Student: A phenylalanine stands out among the lysines and small residues of this mostly helical site on the Pseudoalteromonas phosphate ABC transporter substrate-binding protein.

The target is: MKAIIFTGLIGLSSSCWAVDVVVHPSNTAALDKNQIEQIFLGKLKTFNGAGKAVPVSQSDTSAASEEFYSKVIGRSASQLKAYWSKLLFTGKGQPPKKLANDQEVLDMVKGDASIIGYVTSGSADDSVRVIASF

The starting minibinder is: SRRRRRILRRLLRILRIMQRILRRNKKNPKELRRLKRALRKLIKNPDDDELIDEFRREFVRFLDDIEGSKEDDPEDVDLVIDGAPDALA

Co-folded model of the target and the binder:
């Protein structure tokens, strides 16, 4: 019978990616991991000449945030919190706004061409562009 | 002020607990000891601008140490970071 055979579709979803970085569909920028990291650390504020880049993050406890911190930023949540606390104390920057989940990120990204966010791999639909996966 | 002194004393208690936890894991960070010392001075005279500046400098140094460390994220570190703005308010 045919119901067991679609276990193979689960195998197709076993990609080695954990997190997708998403932007508005009109954004044609190409960013590497270092540029994405620099945007989320407040060190880079544009999409390679394609306009303002405004990062949004998720709760530190979300699965997407844990993967993004590990694979893209290369820092623990505590290290990153210390980084932003230092910038706040010295008046040199503010952390990205934290959204509650993947859907809030998708909703914000599809509504504003300046936004860059991240979601769990496989969560993005046609309303956003996946610019990188990690 | 009386409110500021109360908040600073709570922060000092948290730092003492954190230091004890770190010692059990064979760690003894100089930055934490210096921060505690600056905080004790500030508690005694919480409106002294020089002591406030000293505490801020030591707190930034502590944050630099955390930022550069690959330590696990203990809950008490987060309490220190979240509580410090209230201590300076």
């Amino acid at each position: 019978m045919k119901a067991i055979i679609f276990t193979g579709l689960i195998g197709l979803s076993s990609s080695c990616w954990a997190v997708d970085v998403v932007v508005h569909p009109s954004n044609t920028a190409a960013l590497d991991k270092n540029q994405i990291e620099q945007i989320f650390l407040g060190k880079l504020k544009t999409f390679n000449g394609a306009g303002k880049a405004v990062p949004v993050s998720q709760s530190d406890t979300s699965a997407a945030s844990e993967e993004f911190y590990s694979k893209v930023i290369g820092r623990s949540a505590s290290q990153l919190k210390a980084y932003w606390s230092k910038l706040l104390f010295t008046g040199k920057g503010q952390p990205p706004k934290k959204l509650a989940n993947d859907q809030e990120v998708l909703d914000m990204v599809k509504g504003d061409a300046s936004i860059i966010g991240y979601v769990t791999s496989g969560s993005a639909d046609d309303s956003v562009r996946v610019i990188a996966s990690f | 002020s009386r409110r500021r002194r109360r908040i600073l004393r709570r922060l000092l208690r948290i730092l003492r607990i954190m230091q004890r936890i770190l010692r059990r894991n064979k760690k003894n960070p100089k930055e934490l000891r210096r921060l505690k010392r600056a905080l004790r001075k500030l508690i005694k005279n919480p409106d002294d601008d020089e002591l406030i500046d000293e505490f801020r400098r030591e707190f930034v140094r502590f944050l630099d140490d955390i930022e550069g460390s690959k330590e696990d994220d203990p809950e008490d570190v987060d309490l220190v970071i979240d509580g410090a703005p209230d201590a300076l308010a």

How do they meet?

Tutor: The structures and binding effects here are all computed, and only experiments could confirm them. From binder helix 3, F59 rests against that phenylalanine, target F89, while D64 and E67 form salt bridges with target K86. Helix 4 lies against target K81.

Student: What does the binder swap pair L63→Met, written L63→M, with D78→E do?

Tutor: It is predicted to weaken binding greatly. L63 in helix 3 nestles against target A82, S85 and K86, and D78 in helix 4 grazes target S78 and K81. Both replacements are longer and may fit poorly, but the variant cannot be placed reliably. The start remains the parent sequence.

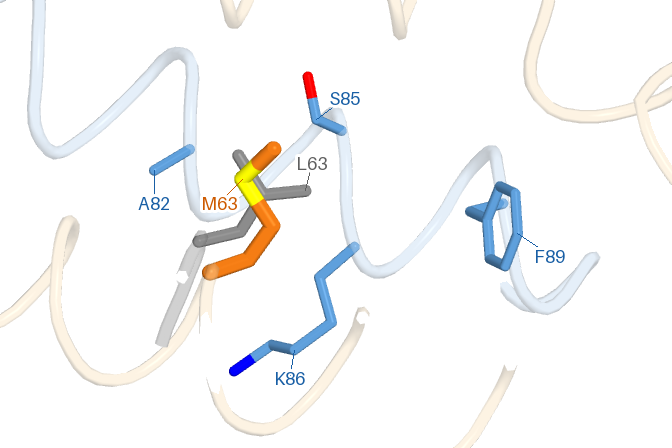
L63→M near target A82, S85, K86 and F89, with the old side chain gray, the new orange and target residues blue. The close-ups each come from a single predicted structure, whose polar contacts are dashed; some don't hold up in repeat predictions, and the text doesn't count them.

Student: And V60→Q/I81→R?

Tutor: That ranks far lower. V60 in helix 3 contacts target K86, and I81 in helix 4 contacts target K81 and A82. No dependable pose emerges afterward. Lysine's hydrocarbon stem may suit nonpolar neighbors, and its charge could repel arginine.

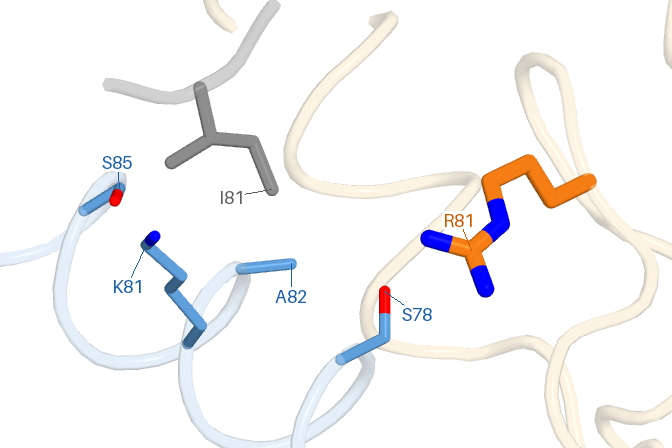
I81→R, overlaid on the earlier pose, with target S78, K81, A82 and S85.

Student: What about L63→Q/K70→E?

Tutor: It comes out far behind in the prediction, with no convincing placement. Glutamine puts a polar amide where leucine packs, a plausible cost, though the charge also reverses at loop residue K70, which brushes target Q79.

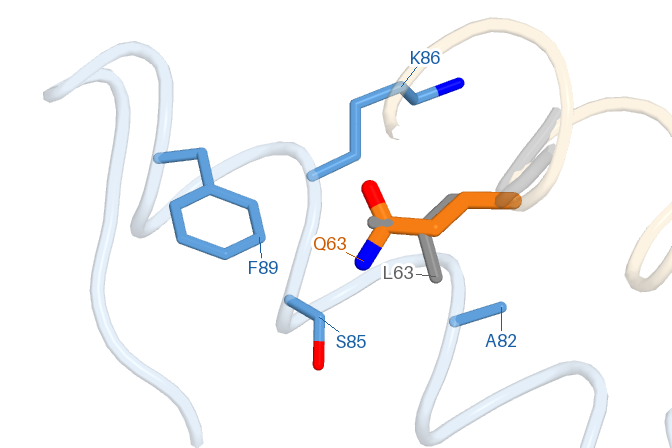
L63→Q, overlaid on the earlier pose, with target A82, S85, K86 and F89.

Student: How does D73→G/L88→Q fare?

Tutor: The modelled interface deteriorates sharply. Loop residue D73 hydrogen-bonds to the backbone of target S78, and binder L88 in helix 4 skims target F89. A looser loop or added polarity could matter, but the new contacts are uncertain.

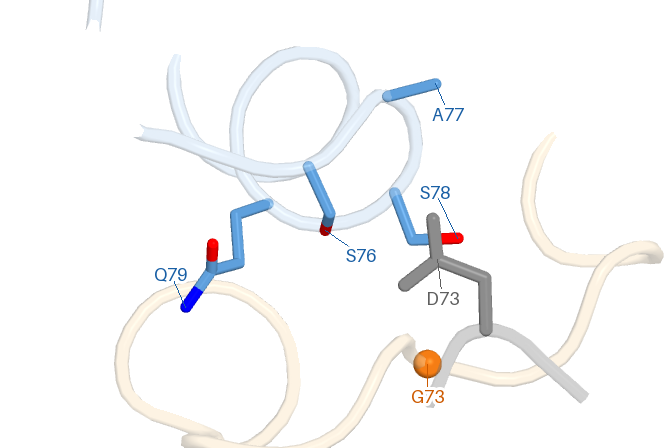
D73→G beside target S76, A77, S78 and Q79.

Student: And F59→H/D82→Y?

Tutor: This step is predicted to be very harmful, leaving no trustworthy pose. Histidine is a more polar partner for target F89, and tyrosine cannot replace D82's salt bridge to target K81. Either could be responsible.

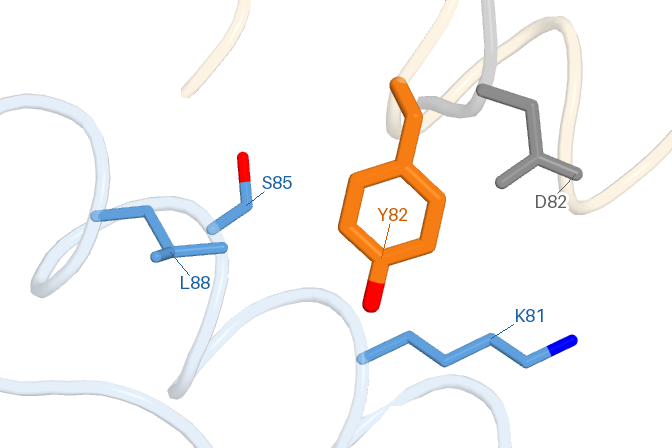
D82→Y with target K81, S85 and L88.

Student: What about V60→I/P85→V/D86→A?

Tutor: It is predicted to strengthen binding and becomes the parent sequence. The larger I60 keeps target K86 and reaches target F89. In helix 4, V85 now grazes target S85, position 86 still has no lasting contact, and D78 gains packing against target K81. Removing proline may also steady the helix, but no swap earns sole credit.

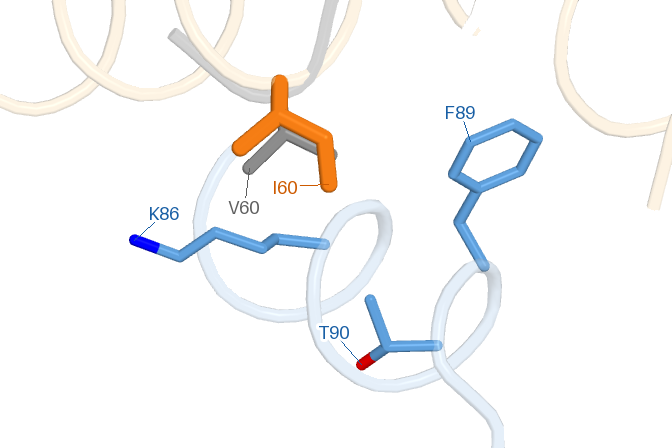
V60→I with target K86, F89 and T90.

Student: And S69→Y/L88→M/A89→W?

Tutor: It ranks far lower. Beforehand, loop residue S69 brushes target Q79, binder L88 leans on target F89, and terminal A89 has no steady partner. The added bulk may be hard to accommodate, though no reliable pose shows how.

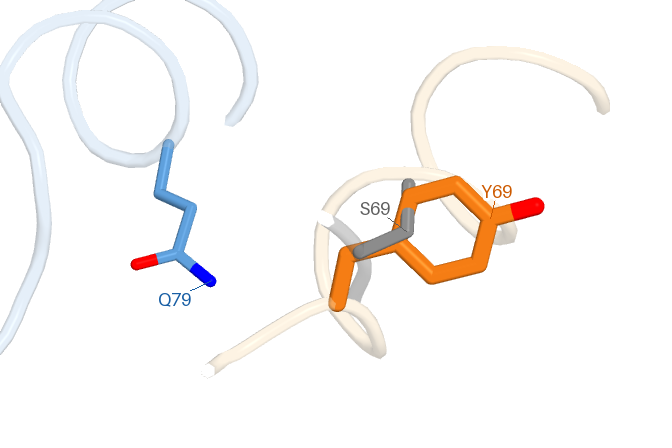
S69→Y beside target Q79.

Student: What does L63→W/V85→I do?

Tutor: Predicted binding weakens greatly, and the placement becomes uncertain. Binder V85 only skims target S85, whereas L63 fits against target A82, S85 and K86, where tryptophan may be too large.

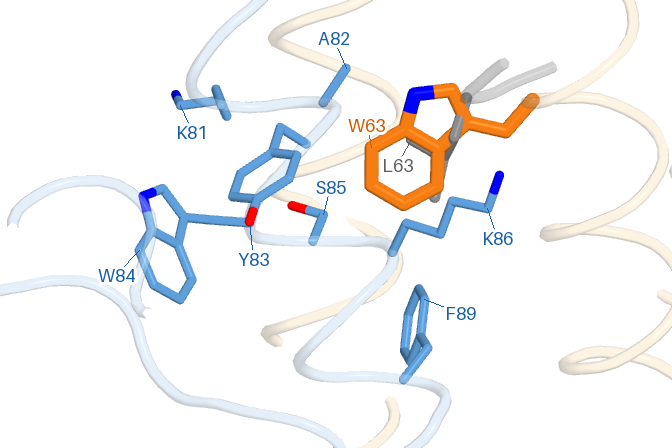
L63→W among target K81, A82, Y83, W84, S85, K86 and F89.

Student: How about E50→D/G68→N?

Tutor: It comes out ahead in the prediction and is carried forward. Both sit in helix 3. Position 50 has no steady contact before or after, and N68 grazes target Q79 as glycine does, so the contacts leave the gain unexplained.

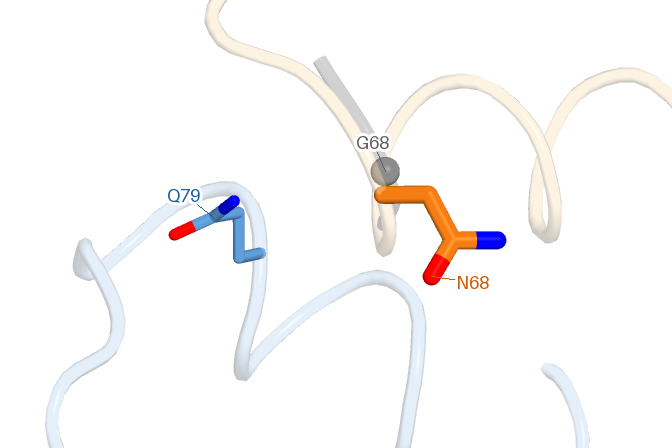
G68→N beside target Q79.

Student: And R56→I/I60→N?

Tutor: The modelled interface deteriorates severely, with no credible pose. In the parent sequence, both helix 3 residues press against target F89, and I60 also meets target K86. Isoleucine lacks arginine's reach and asparagine is polar, so the ring may lose cover.

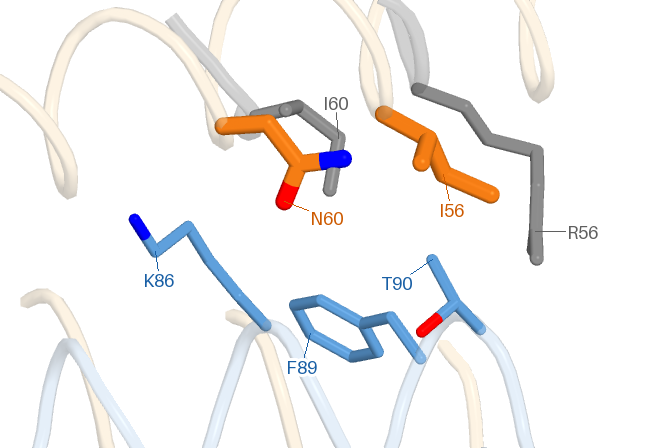
R56→I/I60→N with target K86, F89 and T90.

Student: What about N28→F/K30→R?

Tutor: It ranks higher, and both swaps join the parent sequence. Position 28 in a loop and position 30 in helix 2 have no steady target contact in either version, so any effect is presumably indirect.

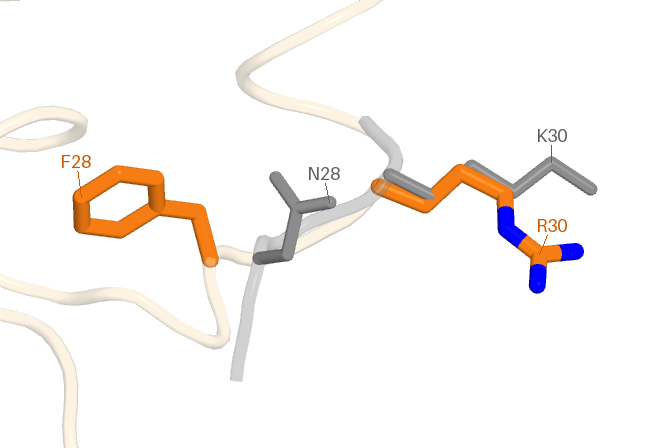
N28→F/K30→R, with the old binder overlaid on the new pose and no target residue close enough to draw.

Student: How does E71→G/D78→L fare?

Tutor: It is predicted to be very harmful. Loop position 71 stays without a partner. D78 packs against target K81, and leucine adds target A77 and S78, but binder V85 and A89, which now contact target F89 in the parent sequence, both lose it. Helix 4 may shift.

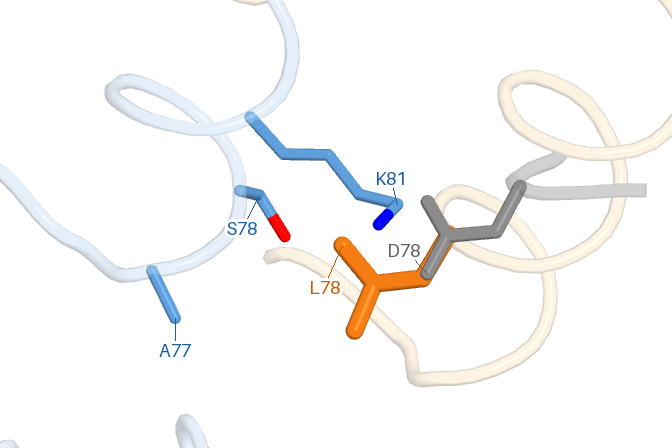
D78→L with target A77, S78 and K81.

Student: And D73→V/L88→F?

Tutor: This is predicted to be harmless, ranking about level, so the parent sequence stays. Valine packs against target S78, which D73 by now only brushes, and F88 keeps leucine's contact with target F89. Binder V85 loses that ring, so this loss alone need not be costly.

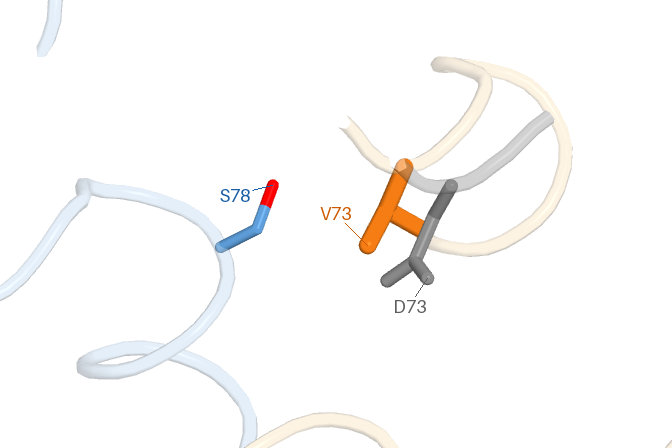
D73→V beside target S78.

Student: What does D73→G/D82→A do?

Tutor: It falls far behind in the prediction. Glycine gains a backbone hydrogen bond to target S78, but alanine gives up the salt bridge to target K81. Binder I81 also loses that lysine, and V85 loses target F89. The charge pair plausibly anchors helix 4.

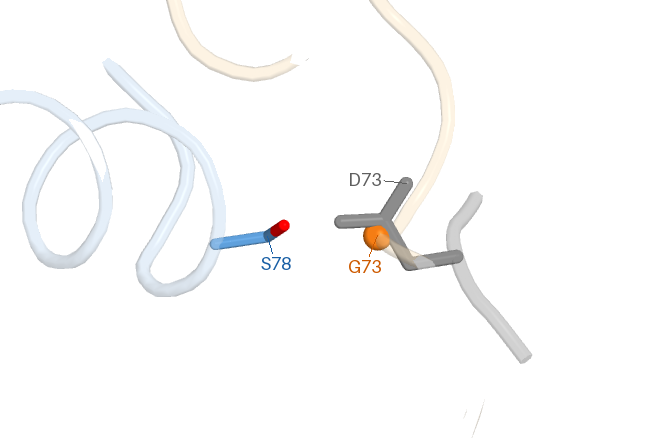
D73→G beside target S78.

Student: And D73→S/I81→R?

Tutor: It is predicted to weaken binding greatly. Serine hydrogen-bonds to target S78, and arginine trades isoleucine's packing against target K81 for packing and a hydrogen bond with target S85. Binder D82's salt bridge disappears again, suggesting that new hydrogen bonds cannot make up for it.

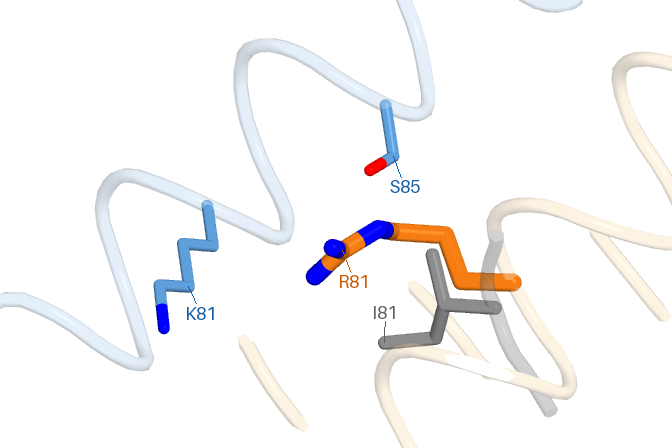
I81→R with target K81 and S85.

Student: What about D78→L/L88→S?

Tutor: It ranks far lower. Leucine keeps target K81 and adds target S78, and serine still touches target F89, yet binder V85 and A89 lose the ring. Both steps containing D78→L share this pattern, which implicates that swap without isolating it.

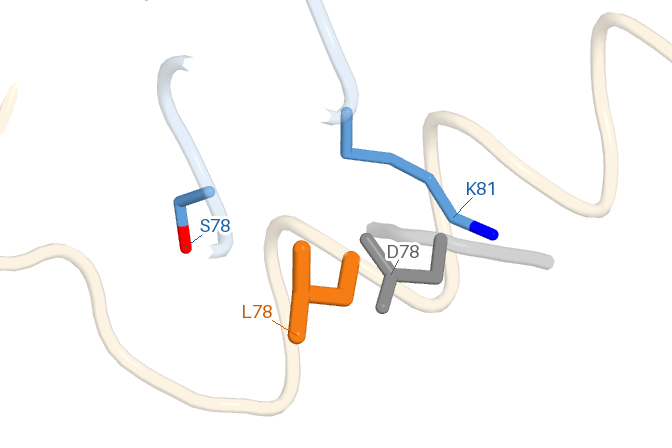
D78→L with target S78 and K81.

Student: And K44→A/N45→D/S69→Y?

Tutor: The modelled interface deteriorates greatly. Position 44 in helix 2 and loop position 45 have no steady contact either way. Tyrosine keeps the backbone hydrogen bond that S69 makes to target Q79, and binder D78 gains a hydrogen bond to target S78. These contacts do not explain the drop.

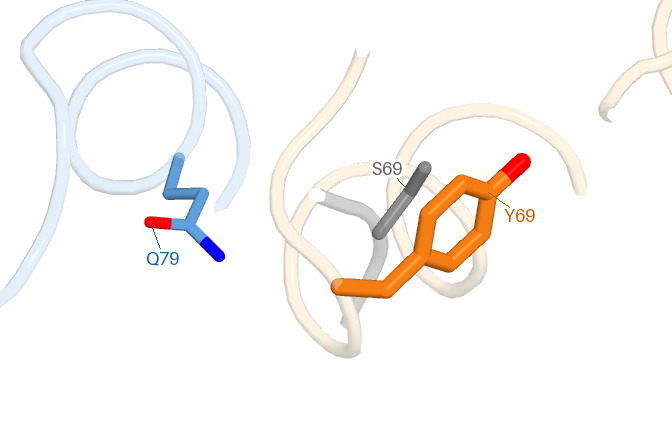
S69→Y beside target Q79.

Student: Which design ranks highest overall?

Tutor: The one combining V60→I/P85→V/D86→A, E50→D/G68→N and N28→F/K30→R. It ranks far above the start, with a confidently predicted interface.

Its sequence is: SRRRRRILRRLLRILRIMQRILRRNKKFPRELRRLKRALRKLIKNPDDDDLIDEFRREFIRFLDDIENSKEDDPEDVDLVIDGAVAALA

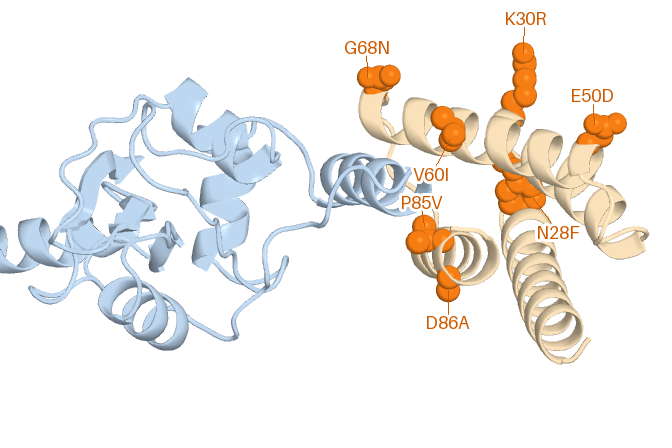
The final complex, with the target pale blue, the binder pale orange and side chains that differ from the start as orange spheres.

Student: What does this target want from a binder?

Tutor: The predictions favor hydrocarbon around target F89, supplied by binder F59, I60, V85, L88 and A89, and probably the stem of R56. Phenylalanine appears tolerated at binder position 88. Nonpolar L63 and I66 cover target A82.

They also favor acids facing the basic residues: binder D64 with target K86, E67 with target R75 and K86, and D82 with target K81, against which binder D78 and I81 pack. Binder E67 and S69 add backbone hydrogen bonds to target Q79.

Although the swaps always come in groups, the predictions argue against replacing binder L63 or D82, and against polar residues at 59 or 60, arginine at 81, leucine at 78, glycine at 73 and tyrosine at 69. An extra contact appears to be a poor trade if it costs the salt bridge to target K81 or much of the cover around target F89.